Scientist: The target is a DUF86 domain-containing protein from Pseudomonadota: MNDETVQDWDQFVLRYTKLQDAIGSRLFPAVLTILQEPYEDKPMIDKLNRLEKLGYLKSVDQWNQLRIVRNHFAHDYPSDDALKAAYLNDAVRAVPTLEGLLEKIRPLVD

The starting nanobody, numbered sequentially along its chain, is: DVQLQASGGGSVQAGGSLRLSCVASQNDFPLIAKGWYRQVPGSQRERVALIMLFFVDYAGSVEGRFTISRDNAKNSIYLQMNNLKPEDSAVYYCRAYDNKKYWGQGTQVTVSS

Predicted structure:
Amino acid sequence: MNDETVQDWDQFVLRYTKLQDAIGSRLFPAVLTILQEPYEDKPMIDKLNRLEKLGYLKSVDQWNQLRIVRNHFAHDYPSDDALKAAYLNDAVRAVPTLEGLLEKIRPLVD
Amino acid sequence: DVQLQASGGGSVQAGGSLRLSCVASQNDFPLIAKGWYRQVPGSQRERVALIMLFFVDYAGSVEGRFTISRDNAKNSIYLQMNNLKPEDSAVYYCRAYDNKKYWGQGTQVTVSS
Repeated sequence: MNDETVQDWDQFVLRYTKLQDAIGSRLFPAVLTILQEPYEDKPMIDKLNRLEKLGYLKSVDQWNQLRIVRNHFAHDYPSDDALKAAYLNDAVRAVPTLEGLLEKIRPLVD
Repeated sequence: DVQLQASGGGSVQAGGSLRLSCVASQNDFPLIAKGWYRQVPGSQRERVALIMLFFVDYAGSVEGRFTISRDNAKNSIYLQMNNLKPEDSAVYYCRAYDNKKYWGQGTQVTVSS
């Protein structure tokens, strides 16, 4: 593993983390506001359950799996290169799931 | 801490199948990447399979014959080993991947020709 490959992984991790955090903290509440759902003061789990019921989120479990992938980089960055590569591949393979979620929401906000 | 216990080893003839199990003692099982390793006496341990949430990887020598899977309700991962060969004989270990290099108890697999 060379320095250029390490820099590409760090850039990917940063973009993945920022995107997912923005979806959870900004986009999900905004969708409910646009739909005039009274969830502004509700816990995140209640917001997620409502988005699932409305069809904008395939399942709360799918979102939780995406969060687990993100958390591997935020809390406990692996020291083992083989494990780091596995976590990165997990995140790369999760990208289509994130894109599918965004495509369901896009007509509402555009 | 996650504690892992591997089981399901045994003796089988070439071409046979075995299913290994690895049970975690903690409720945080889905958060930790898991793997199967094997070791023949006098050799270093080699990775056989790795399971993540969206990614699975196999050693080339077992690809197509072995399948790793997960059951989160039972805090378990499994290794289904089909079309076993004598060269698959080894002690098999499961491992949870985090900042602690924690090894599970090994289980012996013996494949006779």

Colleague: Nothing here is measured; every structure and outcome is a prediction.

Scientist: Trial 1 swaps the binder's L to D at position 31, Y to F at position 97 and N to I at position 99. What happens?

Colleague: L31 rests on target I68 and Y97 on target L83, while N99 grazes target D76, Y77 and P78. The swaps are predicted to impair binding, so the starting design remains the incumbent. No reliable pose emerges, which leaves the cause open.

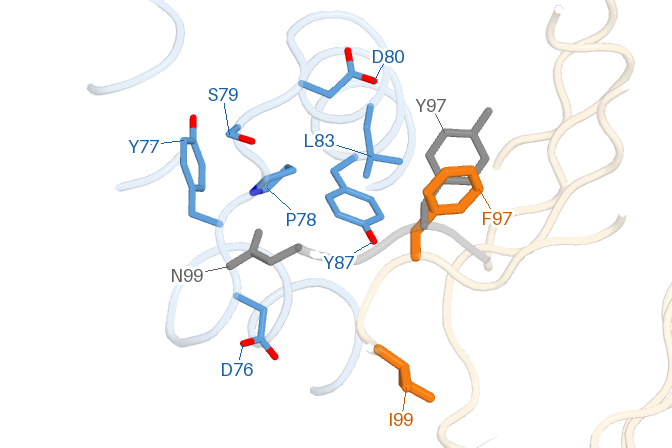
Y to F at position 97 and N to I at position 99 appear near target D76, Y77 and L83, with old side chains gray, new ones orange and target residues blue. In every panel, a dashed line is a polar contact in that particular model; the description keeps to bonds found in a majority of the models.

Scientist: Trial 2 changes CDR2: L to I at position 53, F to T at position 54 and F to I at position 55. What do those residues touch?

Colleague: On the target, L53 covers Q65, I68 and V69; F54 lies against Q65, L66, V69, D90, R93 and A94; and F55 meets A86, N89, D90 and R93. All three hydrogen-bond to target D90 through their backbone. Predicted affinity decreases, and the variant's placement is uncertain. Losing both rings may leave too little surface against the target's helices.

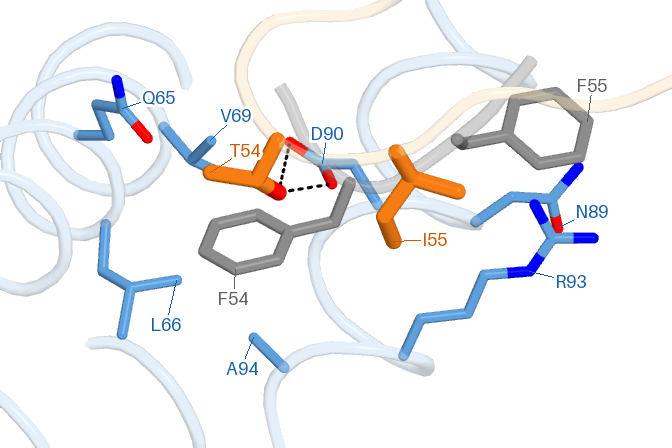
F to T at position 54 and F to I at position 55 are shown with target V69, D90 and R93.

Scientist: What about trial 3, with L to H at position 50, Y to L at position 97 and D to Y at position 98?

Colleague: L50 in CDR2 brushes target A86. In CDR3, Y97 leans on target L83, which D98 only skims. This variant scores below the incumbent. Without a dependable pose, contacts cannot explain why.

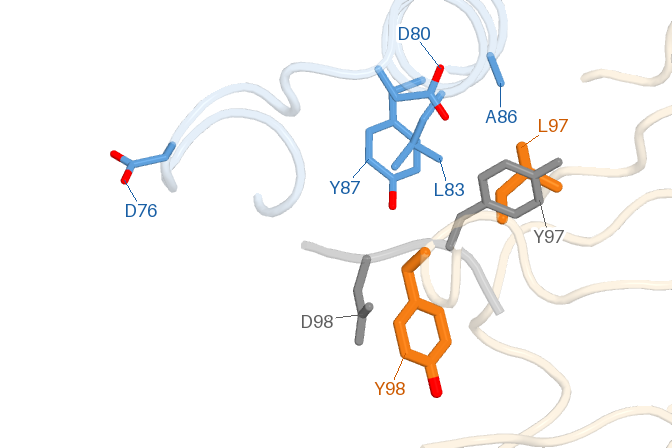
Y to L at position 97 and D to Y at position 98 appear with target L83 and Y87.

Scientist: Trial 4 tries L to F at position 53, F to I at position 54 and F to L at position 55. How does it fare?

Colleague: The original trio spans the target from Q65 and V69 across to D90 and R93. The change is expected to hurt, and the binder finds no convincing placement. All three stay hydrophobic, which suggests that shape matters as well as greasiness.

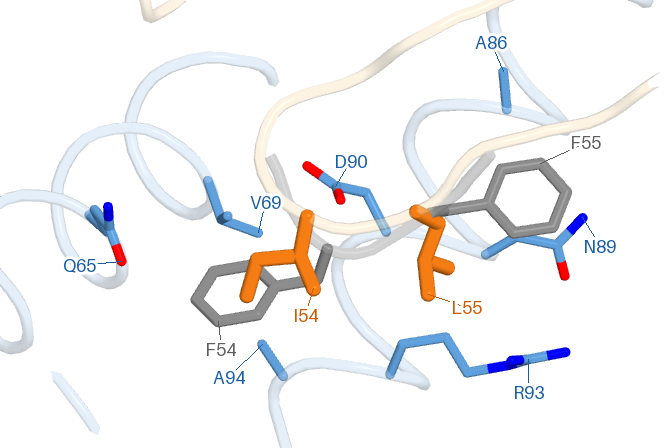
F to I at position 54 and F to L at position 55 are overlaid on the earlier pose, by target V69, D90 and R93.

Scientist: Trial 5 pairs L to I at position 53 with Y to I at position 97. What follows?

Colleague: L53 sits on target Q65, I68 and V69, and Y97 on target L83. The pair is predicted to improve binding, and both swaps carry forward in the new incumbent. The isoleucines keep those partners, and I53 retains the backbone bond to target D90. Binder F54 gains target T97 but stops packing against D90, while binder F55 loses target A86. Isoleucine's branching near the backbone may reseat CDR2, though neither swap is tested alone.

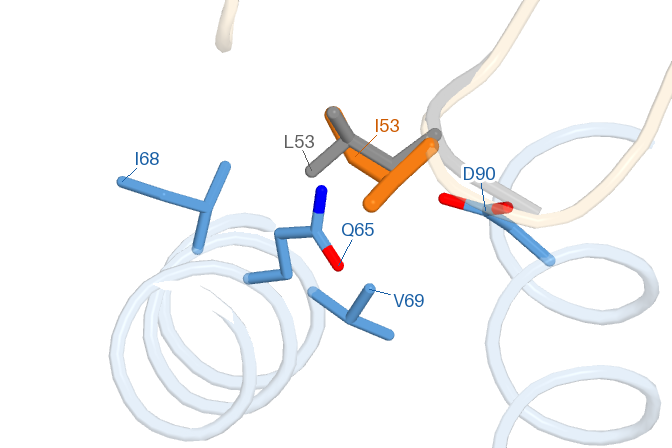
L to I at position 53 is shown among target Q65, I68, V69 and D90.

Scientist: And trial 6, with F to S at position 54 and F to I at position 55?

Colleague: F54 now touches target Q65, L66, V69, R93, A94 and T97, and F55 touches target N89, D90 and R93. Predicted affinity decreases sharply, with no trustworthy pose. Small, polar serine probably cannot fill the ring's place, although the other swap may contribute.

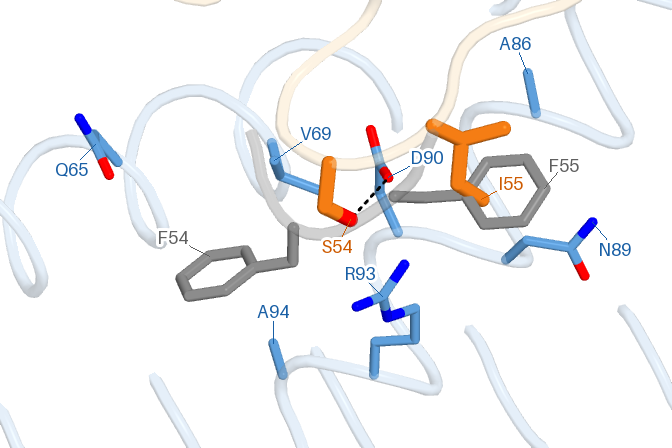
F to S at position 54 and F to I at position 55 appear beside target V69, N89 and R93.

Scientist: Trial 7 brings I to F at position 53, F to H at position 54 and I to L at position 97. What is the result?

Colleague: I53 and F54 share target Q65 and V69, while I97 contacts target L83. The set is computed to be strongly unfavorable. The bound arrangement is unclear, but histidine may be too polar for this patch, or the new phenylalanine too bulky.

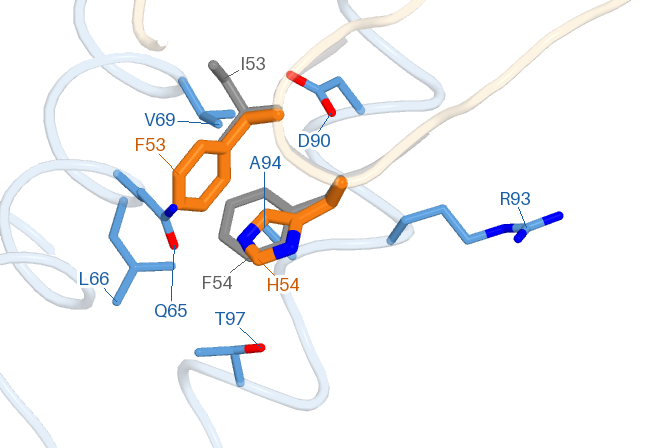
F to H at position 54 and I to F at position 53 are laid onto the earlier pose, near target Q65, L66 and V69.

Scientist: In trial 8, it is L to Y at position 31, I to L at position 53 and F to T at position 54. Where does that land?

Colleague: L31 and I53 both meet target I68, and F54 reaches target L66 and A94. The variant scores far below the incumbent and cannot be placed reliably. Since the starting design accommodates L53, the other swaps seem likelier causes.

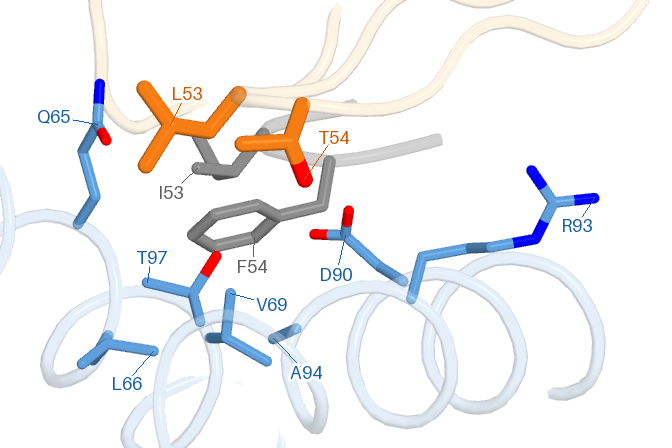
F to T at position 54 and I to L at position 53 are superimposed on the earlier pose, with target Q65, V69 and A94.

Scientist: Trial 9 has I to H at position 53, F to A at position 54 and D to Y at position 98. What is predicted?

Colleague: I53 and F54 both press on target V69, whereas D98 just reaches target Y87. These swaps are expected to hurt considerably. No pose is credible, but alanine would presumably leave a gap where the ring sits.

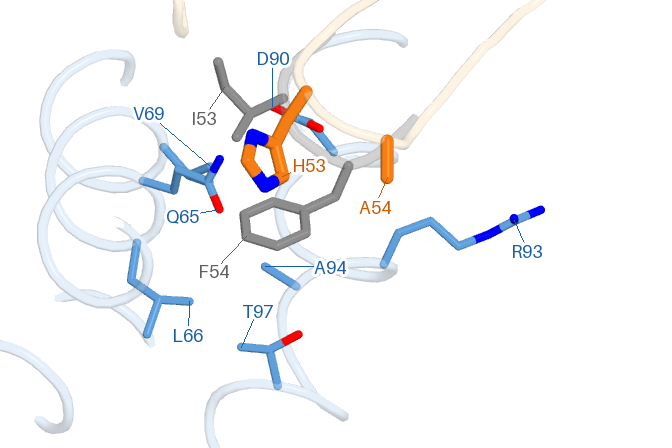
F to A at position 54 and I to H at position 53 are set on the earlier pose, beside target L66, V69 and A94.

Scientist: How about trial 10: L to F at position 50, F to W at position 55 and D to W at position 98?

Colleague: L50 and D98 have glancing contacts with target A86 and Y87, respectively, and F55 lies along target N89, D90 and R93. Predicted affinity is essentially unchanged, so the incumbent stays. F50 settles against target L83 and A86, W55 keeps the old ring's partners, and W98 remains peripheral. Binder F54 loses target T97, so gains and losses may cancel.

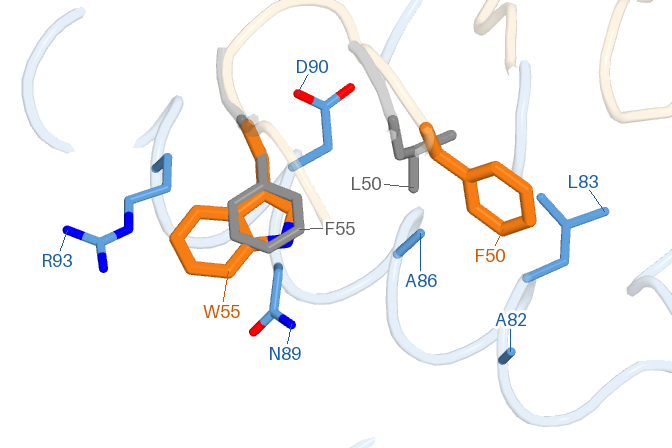
F to W at position 55 and L to F at position 50 are shown with target L83, A86 and R93.

Scientist: Trial 11 makes F to P at position 54, F to T at position 55 and I to Y at position 97. What does that do?

Colleague: Both phenylalanines contact target R93 and bond through their backbone to target D90, while I97 touches target L83. The combination is predicted to impair binding severely, and the pose is unresolved. Proline has no backbone NH to donate, so a bond to D90 may disappear along with the rings.

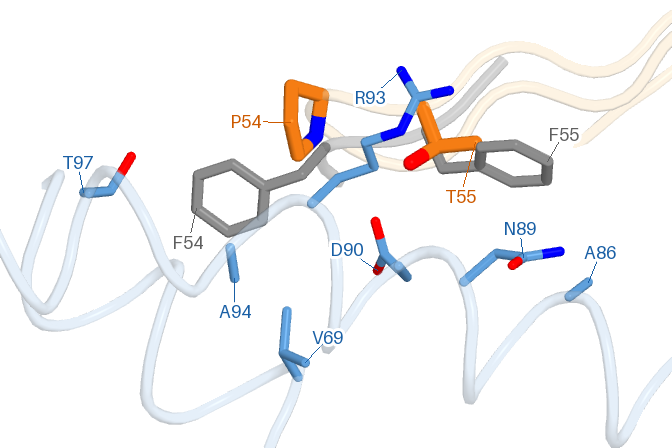
F to P at position 54 and F to T at position 55 are overlaid on the earlier pose, near target D90 and R93.

Scientist: Trial 12 combines F to Y at position 54, I to L at position 97 and D to L at position 98. How does it compare?

Colleague: F54 stretches from target Q65 to T97, I97 rests on target L83, and D98 grazes target Y87. It scores below the incumbent. Y54 keeps the backbone bond but loses target Q65 and T97. L97 still meets target L83, and L98 only brushes the surface. The added hydroxyl may shift the ring, though that swap is not isolated.

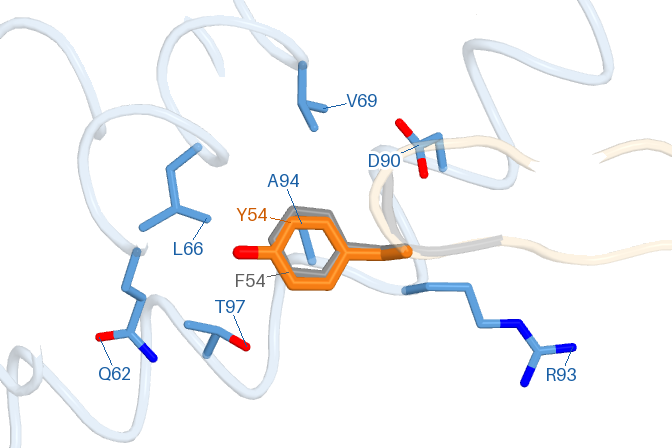
F to Y at position 54 appears among target L66, V69, R93, A94 and T97.

Scientist: What comes of trial 13, F to M at position 55 and D to G at position 98?

Colleague: F55 covers target N89, D90 and R93, while D98 lightly touches target Y87. The pair is computed to be unfavorable. M55 loses target R93, G98 stays marginal, and binder F54 regains packing against target D90. A flat ring may suit the arginine better than flexible methionine does, and glycine could also loosen CDR3.

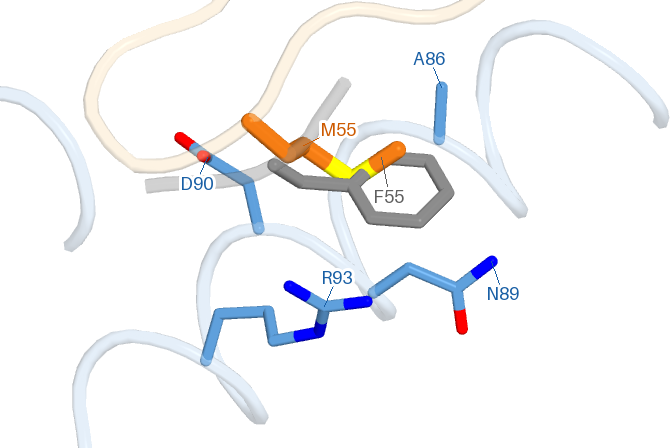
F to M at position 55 is shown with target A86, N89, D90 and R93.

Scientist: Trial 14 takes M to Y at position 52, I to N at position 53 and F to Y at position 54. With what effect?

Colleague: M52 nestles against target A86, Y87 and D90, and its two neighbors cover target V69. Predicted affinity decreases steeply, and no clear pose remains. Crowding at position 52 and added polarity over a hydrophobic patch are both plausible causes.

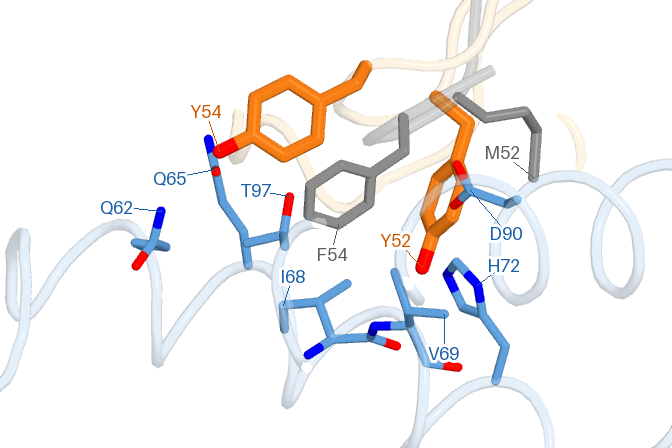
M to Y at position 52 and F to Y at position 54 are laid onto the earlier pose, by target V69, H72 and D90.

Scientist: And trial 15, with L to Y at position 31, M to N at position 52 and I to F at position 97?

Colleague: L31 touches target I68, M52 target A86, Y87 and D90, and I97 target L83. The swaps are expected to hurt greatly. The model offers no firm placement, but asparagine may be a poor substitute for methionine's nonpolar surface.

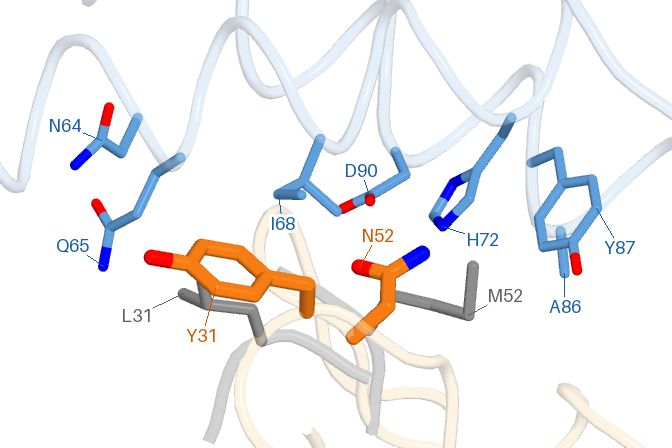
M to N at position 52 and L to Y at position 31 are superimposed on the earlier pose, with target I68, A86 and Y87.

Scientist: Trial 16 uses I to T at position 53 and F to L at position 55. What changes?

Colleague: I53 contacts target Q65, I68 and V69, and F55 target N89, D90 and R93. This is predicted to impair binding. L55 keeps the ring's partners, but T53 loses target I68 and its backbone bond to target D90. That points tentatively to threonine, which is branched like isoleucine but smaller and more polar.

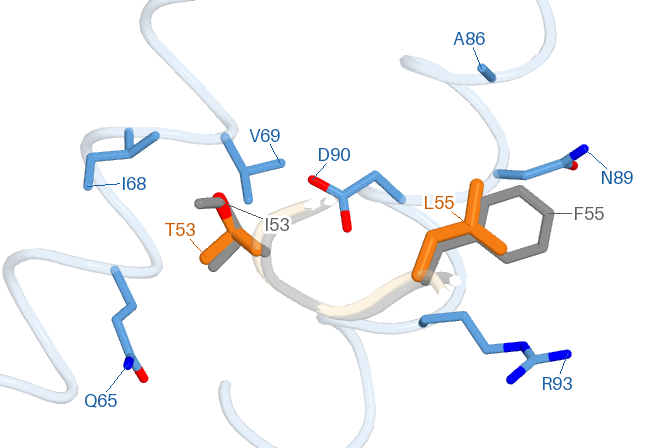
F to L at position 55 and I to T at position 53 appear near target I68, D90 and R93.

Scientist: Trial 17 swaps L to E at position 31, A to S at position 33 and M to L at position 52. How does it do?

Colleague: In CDR1, L31 leans on target I68 and A33 has no consistent partner. M52 meets target A86, Y87 and D90. Predicted affinity increases greatly, and this becomes the incumbent. E31 now lies against target Q65 and hydrogen-bonds to it, S33 hydrogen-bonds to target H72, and L52 keeps methionine's partners. Binder F55 and D57 pick up target A86, while binder F54 loses target Q65. The new polar bonds may secure CDR1, but leucine's fit could matter too, so credit belongs to the set.

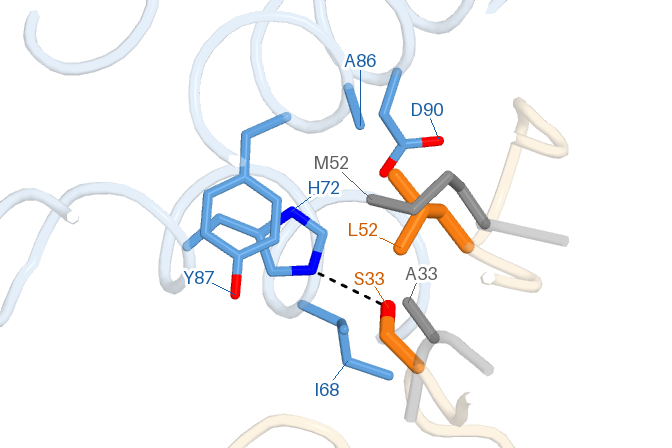
M to L at position 52 and A to S at position 33 are shown with target H72, A86 and Y87.

Scientist: Which design is best overall?

Colleague: The one carrying the swaps from trials 5 and 17. It scores far above the start, with moderate confidence in its predicted interface: DVQLQASGGGSVQAGGSLRLSCVASQNDFPEISKGWYRQVPGSQRERVALILIFFVDYAGSVEGRFTISRDNAKNSIYLQMNNLKPEDSAVYYCRAIDNKKYWGQGTQVTVSS

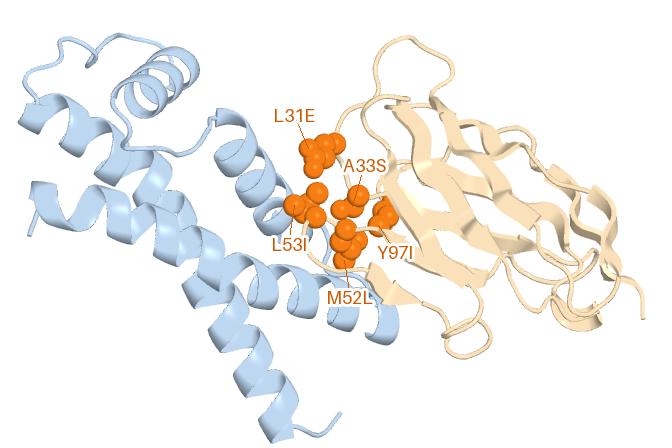
The whole final complex shows the target in pale blue and the binder in pale orange, with side chains that differ from the start as orange spheres.

Scientist: So what does this target want from a binder?

Colleague: The predictions favor a hydrophobic CDR2 stretch against the target's helices, with the backbone of binder positions 53 to 55 hydrogen-bonded to target D90. The favored side chains are leucine at 52 for target A86 and Y87, isoleucine at 53 for target I68 and V69, and phenylalanine at 54 for target L66, V69 and A94. Position 55 seems to need enough bulk to reach target R93, with phenylalanine retained and tryptophan apparently tolerated. Around that core, they favor glutamate at 31 and serine at 33 as partners for target Q65 and H72. Isoleucine at 97 is carried along, though it has no firm contact in the final model.

They disfavor making that CDR2 stretch smaller or more polar. Every variant replacing binder F54 scores below its incumbent, although each also carries other swaps.